# Editing a minibinder against ribosomal protein uL18

A tyrosine stood on one of the target's strands, with two histidines nearby, an arginine-bearing loop toward one end of the site and an aspartate-glycine-glycine loop toward the other. The target was large ribosomal subunit protein uL18 from Methylococcus capsulatus, and the design was a helical minibinder of 69 residues.

Target sequence: MDKKQARLKRAAKTRHVIRAMGANRLTVHRTPRHIYAQVISPDGGTVLAAASTLESAIRETLPVTGNKDAAIAVGRRIAEKALAVGISSVAFDRSGFKYHGRVKALAEAAREAGLQF

Starting design: QSKIIKEIIEEFKRKLKTAIKTFENQIKEVLKEPNPKERKELIIYFIKQFIEMVINQIENLIEKLKEAQ

Modelled complex:
Amino acid sequence: MDKKQARLKRAAKTRHVIRAMGANRLTVHRTPRHIYAQVISPDGGTVLAAASTLESAIRETLPVTGNKDAAIAVGRRIAEKALAVGISSVAFDRSGFKYHGRVKALAEAAREAGLQF
Amino acid sequence: QSKIIKEIIEEFKRKLKTAIKTFENQIKEVLKEPNPKERKELIIYFIKQFIEMVINQIENLIEKLKEAQ
């Protein structure tokens, strides 16, 4: 395992993306039971909005938190929260997840709710 | 040694305090998850996110201090 090379590559990639974009980032993380979304400032130092299946409001309205319906709910909510704080445009950061399934469902719901990316 | 340097340091302090608060709230939410494998994965994820955010804040601080010179 080449920890040093992997770390240097990650750091360089992160700085390159931030410099190139200058945009807020919509990031996604999923586990078998949950999906979590954040909007992060361009300098990478501040969380501007967050939504997830961990939230009571979402968890209490859904029988299962690990499916596409739950991802749609999170997508709508992160767009709502981002728009409420004046963020209408983001760069989508899949965080290494492929654009399908729950990640796609979240992204499409966020777009339908008005978030541009 | 200008007033600008003092302001840069105070801004960093405020951002770090906010990041710590956000991280605390995230962990508080994760502790409500009853599945131990899910909790562990999410805790590790939030720790990594917090570390990355703090590193970014430190790099931004250094850059601003260089510009003030």

Every structure and binding call here was predicted, and none was measured. Each variant was compared with its parent, the best design up to that point. Edited positions always belong to the binder, and target residues are identified as such.

## E to S at position 38, Y to H at position 45

On helix 2, E38 hydrogen-bonded to target T31 and the backbone of target R33, while Y45 lay against target H29 and Y36. The predicted binding call for serine and histidine in their places was a loss.

S38 still touched target R33 but made neither hydrogen bond, and H45 reached only target H29. Binder K48 also came close to the like-charged target K4. Either smaller side chain could have been responsible, and the parent stayed.

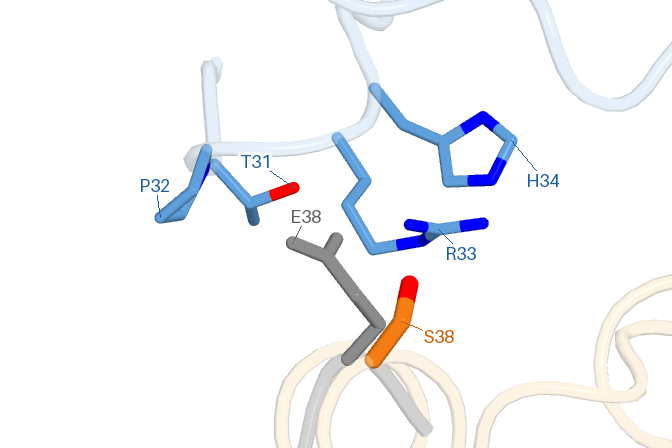
E to S at position 38, with the old side chain in gray, the new one in orange, and target T31, P32, R33 and H34 in blue. These views use one predicted model apiece and draw its polar contacts as dashes; the text goes by what most predictions agree on, which may be fewer bonds.

## E to N at position 33, F to W at position 46, E to Y at position 59

E33, in the binder's loop, formed salt bridges with target R33 and R59 and a hydrogen bond with target H34. On helix 2, F46 rested on target Y36 and E59 had no steady partner. The triple mutant was expected to bind far less avidly than the parent.

It could not be placed reliably on the target, leaving no contacts to interpret. Losing the charge at position 33 was one plausible cause.

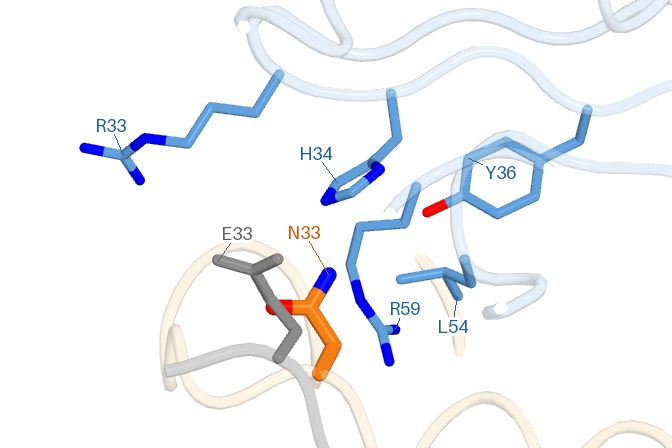
E to N at position 33, with target R33, H34, Y36, L54 and R59.

## E to Q at position 41, E to A at position 59

Of these two helix 2 glutamates, E41 leaned on target T31 and E59 made no lasting contact. Introducing glutamine and alanine gave essentially no shift in predicted binding.

Q41 only grazed target T31 and P32, and A59 remained free. Neither charge seemed important, and the edits were not kept.

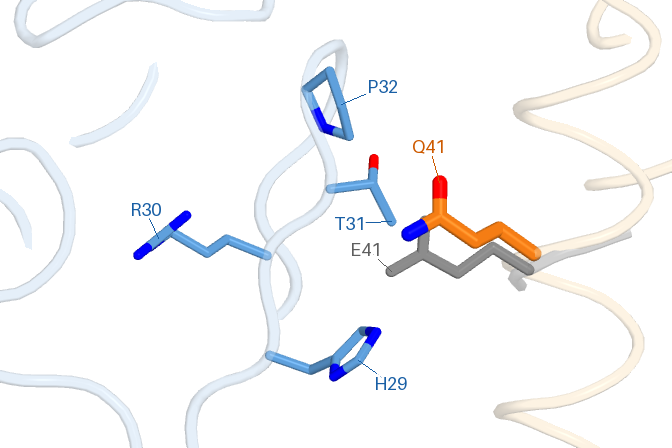
E to Q at position 41, with target H29, R30, T31 and P32.

## M to L at position 53, Q to I at position 57

Further along helix 2, M53 covered target G45, T46 and V47, and Q57 hydrogen-bonded to the backbone of target G45. The computed binding call for leucine and isoleucine was no real change.

L53 covered the same residues, while I57 touched target G45 without the hydrogen bond. Nonpolar packing apparently sufficed here, but the parent stayed.

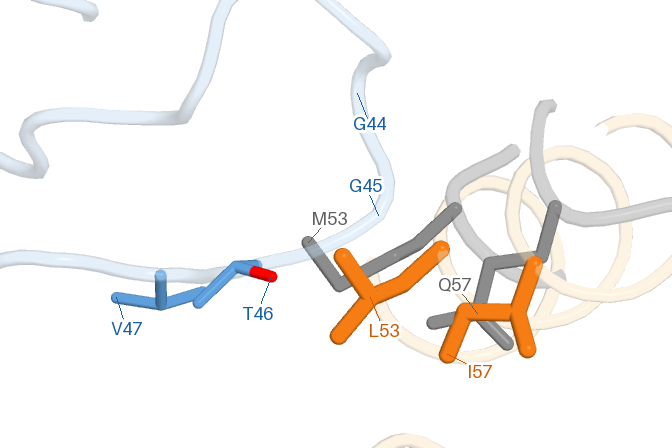
M to L at position 53 and Q to I at position 57, with target G44, G45, T46 and V47.

## T to E at position 18, E to L at position 29, M to L at position 53

On helix 1, T18 had no steady contact and E29 brushed target L54; M53 lay over target G45, T46 and V47. This mutant was predicted to bind more avidly than the parent, and replaced it.

The edited positions kept much the same contacts, but binder E52 gained a salt bridge with target R15. The benefit may have been indirect, and no single edit could take the credit.

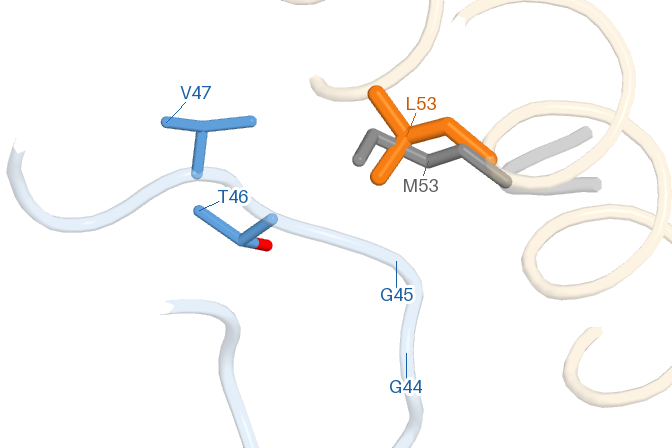
M to L at position 53, with target G44, G45, T46 and V47.

## P to K at position 36, Q to I at position 57, N to E at position 60

P36, at the start of helix 2, had no steady partner. Q57 hydrogen-bonded to the backbone of target G45, and N60 to both side chain and backbone of target D43. Introducing the three edits brought a steep decline in modelled binding.

K36 remained free, I57 lost its hydrogen bond, and E60 put a negative charge beside target D43. Since I57 had been tolerated alongside L53, repulsion was the likeliest explanation, though losing the proline could also have mattered.

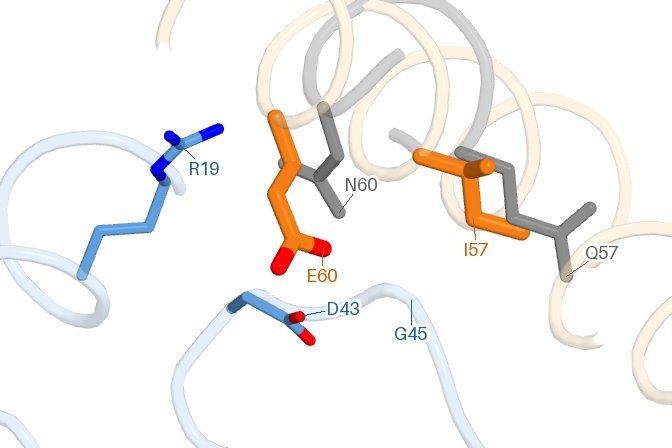
N to E at position 60 and Q to I at position 57, with target R19, D43 and G45.

## E to Y at position 38, L to V at position 42

E38 held its hydrogen bonds to target T31 and R33, and one turn along, L42 packed against target T31, H34 and L54. The predicted binding call for tyrosine and valine was a large loss.

Y38 lay on target P32 and R33 without hydrogen bonds, and V42 touched only target Y36. Binder N35 and E41 also lost contacts, suggesting that this end of the helix had become less well seated.

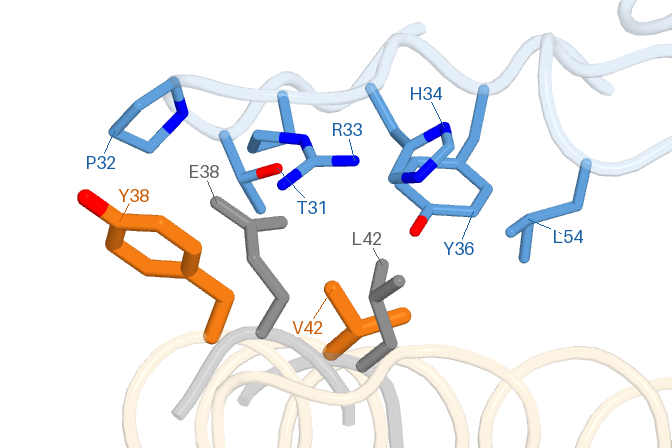
E to Y at position 38 and L to V at position 42, with target T31, P32, R33, H34, Y36 and L54.

## N to D at position 35, Y to Q at position 45

The loop residue N35 rested against target R33, and Y45 against target H29 and Y36. The double mutant was expected to bind more avidly than the parent, and both edits were carried forward.

D35 stayed on target R33, and Q45 hydrogen-bonded to target Y36. Binder L29 and E38 gained packing on target L54 and P32, respectively. An acid beside an arginine plausibly helped, but its effect was not isolated.

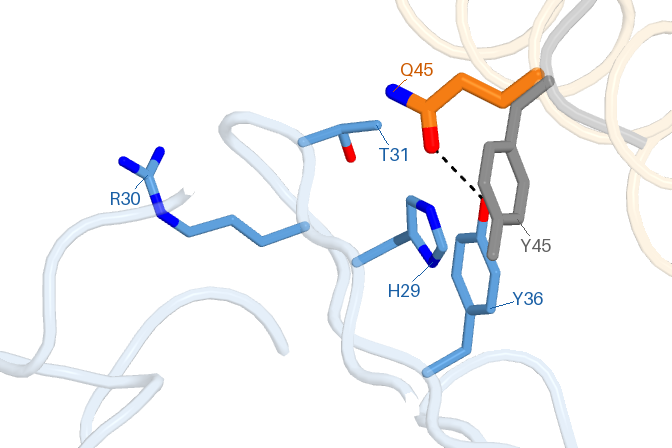
Y to Q at position 45, with target H29, R30, T31 and Y36.

## F to W at position 46, N to I at position 56

F46 touched target Y36 and L54, while N56, also on helix 2, hydrogen-bonded to the backbone of target G44. Introducing tryptophan and isoleucine produced a sharp decline in predicted binding.

W46 lay against target Y36 and Q38, I56 packed without the hydrogen bond, and binder L42 lost target H34 and L54. New contacts, including a salt bridge from binder E59 to target R15, did not compensate. The bulkier ring, the missing bond or both may have been at fault.

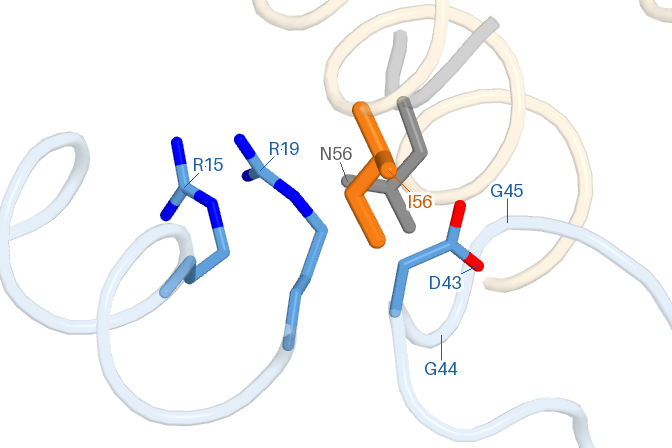
N to I at position 56, with target R15, R19, D43, G44 and G45.

## E to Q at position 33, L to V at position 53

E33 paired with target R33 and R59 and hydrogen-bonded to target H34; L53 spanned target G45, T46 and V47. The computed binding call for glutamine and valine was a heavy loss.

Q33 kept the hydrogen bond but neither salt bridge, and V53 reached only target G45. Glutamine has nearly the shape of glutamate, which pointed to charge, although reduced packing could have contributed.

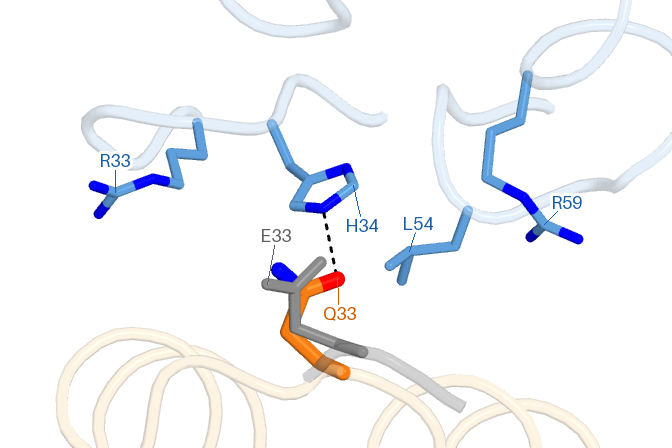
E to Q at position 33, with target R33, H34, L54 and R59.

## Q to N at position 49, N to L at position 56

Midway along helix 2, Q49 hydrogen-bonded to target H29 and Y36, and N56 to the backbone of target G44. This mutant was predicted to bind much less avidly than the parent.

The shorter N49 bonded to target Q38 instead, and L56 merely rested on target G45. Binder N60 lost a hydrogen bond to target D43, and L53 lost target T46. Again, a nonpolar residue at position 56 seemed a poor match for exposed backbone, though it had not changed alone.

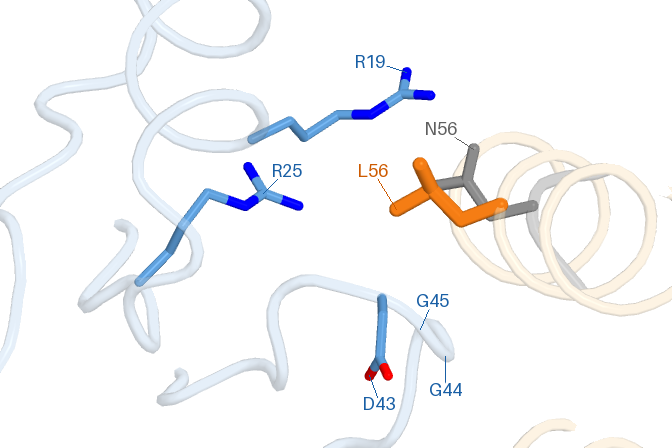
N to L at position 56, with target R19, R25, D43, G44 and G45.

## L to G at position 42, Q to Y at position 45

In the parent, L42 contacted target T31, H34, Y36 and L54, and Q45 hydrogen-bonded to target Y36. Introducing glycine and restoring tyrosine gave an improvement in predicted binding, and a new parent.

G42 scarcely reached target Y36, while Y45 again lay on target H29 and Y36. Some packing was lost elsewhere, but binder V30 met target L54, E38 met target H34, and N60 hydrogen-bonded to target R19. Glycine usually costs a helix stability; here, removing the leucine may have let the binder settle differently.

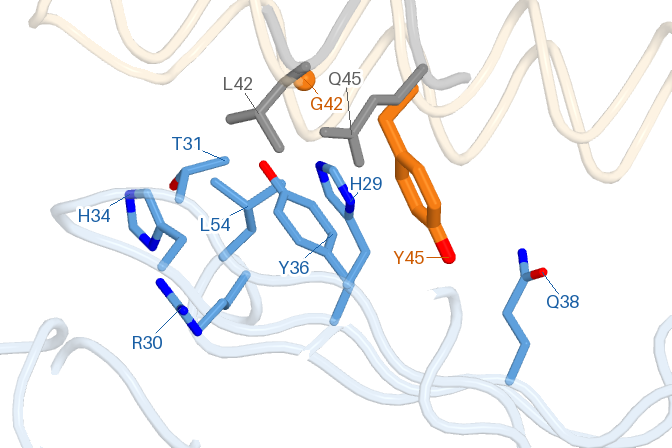
L to G at position 42 and Q to Y at position 45, with target H29, T31, H34, Y36 and L54.

## E to L at position 38, G to A at position 42

E38 hydrogen-bonded to target T31 and R33 and touched target H34, while G42 skimmed target Y36. The modelled binding call for leucine and alanine was a large loss.

L38 kept only its packing on target R33, and A42 skimmed the same tyrosine. The lost polar contacts offered one explanation, but a cost from the added methyl group could not be excluded.

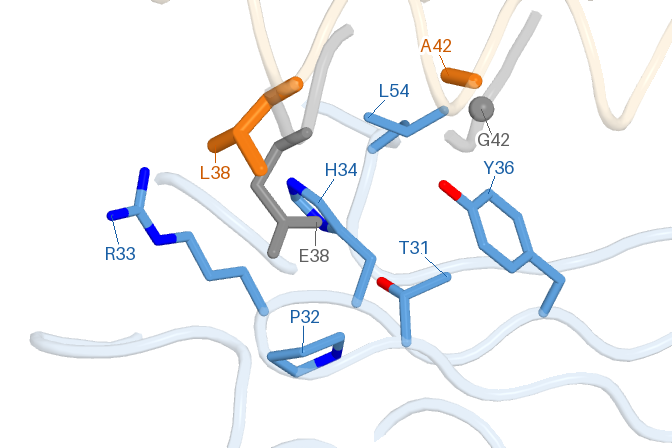
E to L at position 38 and G to A at position 42, with target T31, R33, H34 and Y36.

## E to P at position 38, E to R at position 52, L to A at position 53

E38 had those same contacts, E52 on helix 2 now formed a salt bridge with target R25, and L53 covered target G45, T46 and V47. The triple mutant was expected to bind about as the parent did, and was not kept.

P38 touched only target R33, R52 had no steady partner, and A53 reached only target G45. Binder E33, E41 and F46 regained target R33, T31 and L54, respectively, perhaps offsetting the losses. The hydrogen bonds at position 38 were evidently dispensable in this setting, possibly because proline suits the first turn of a helix.

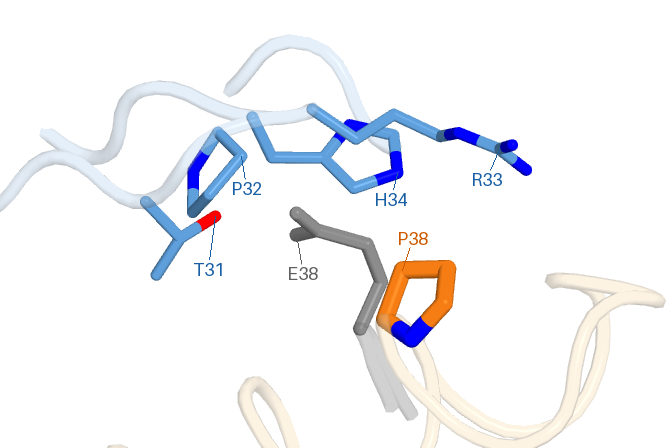
E to P at position 38, with target T31, P32, R33 and H34.

## Q to L at position 26, F to Y at position 46

Q26, on helix 1, by now only brushed target Q38 and A50, and F46 rested on target Y36. Introducing leucine and tyrosine brought an improvement in computed binding, and this variant became the parent.

L26 packed against target A50, and Y46 kept the aromatic contact. A better nonpolar match at position 26 was a reasonable inference, though the new hydroxyl may also have helped.

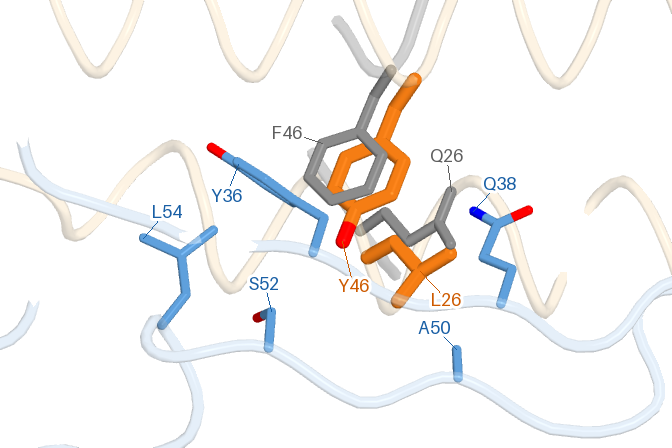
Q to L at position 26 and F to Y at position 46, with target Y36, Q38, A50, S52 and L54.

## E to Y at position 33, Y to L at position 45

E33 hydrogen-bonded to target H34 and paired with target R59, and Y45 lay on target H29 and Y36. The predicted binding call for tyrosine and leucine was a large loss.

Y33 packed against target H34, L54 and R59, and L45 kept both of its neighbors. Binder E38 traded its bond to target T31 for polar contacts with target R33 and H34, D35 lost its salt bridge to target R33, and L26 left target A50. Packing apparently could not replace the charge at position 33, although the ring lost at position 45 may have mattered too.

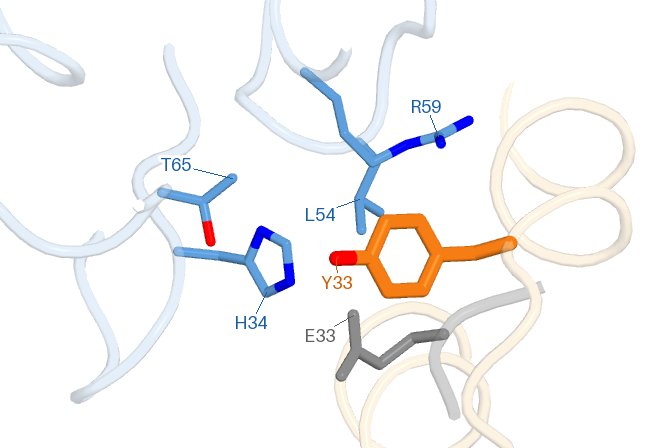
E to Y at position 33, with target H34, L54, R59 and T65.

## The final design and what the target wants

The best design was the variant that introduced L26 and Y46. It also carried E18, L29, D35, G42 and L53, and was predicted to bind far better than the start, with a confidently modelled interface.

Final design: QSKIIKEIIEEFKRKLKEAIKTFENLIKLVLKEPDPKERKEGIIYYIKQFIELVINQIENLIEKLKEAQ

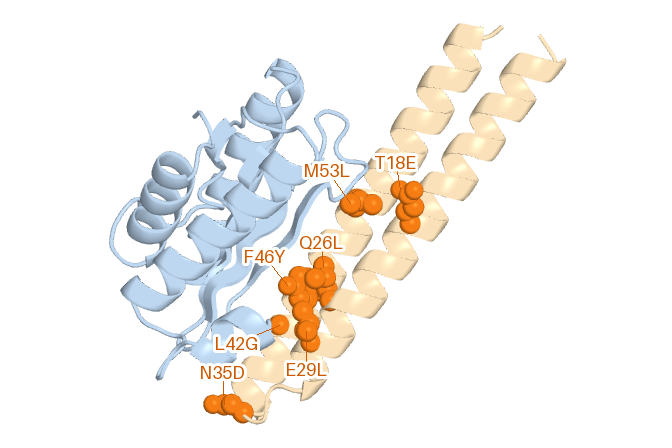
The final complex, with the target in pale blue, the binder in pale orange and side chains that differ from the start as orange spheres.

Because edits always came in groups, preferences at single positions remained inferences. Around target R33 and R59, the predictions favored acids at binder positions 33, 35 and 38. Every variant that removed E33 fared far worse, and E38 was replaced without loss only in the proline variant.

Over the target's strands, the predictions favored tyrosines at positions 45 and 46 against target Y36, with glycine at position 42, although Q45 also appeared in an improved variant. Nonpolar L26 and V30 covered target A50 and L54, and Q49 supplied a hydrogen bond. Both variants with tryptophan at position 46 fared badly.

Along the target loop from D43 to V47, the predictions favored hydrogen-bonding asparagines at positions 56 and 60, with binder K15 pairing with target D43. Leucine or methionine covered the loop from position 53, and position 57 seemed tolerant. The choices to avoid there were a nonpolar side chain at position 56 and an acid at position 60.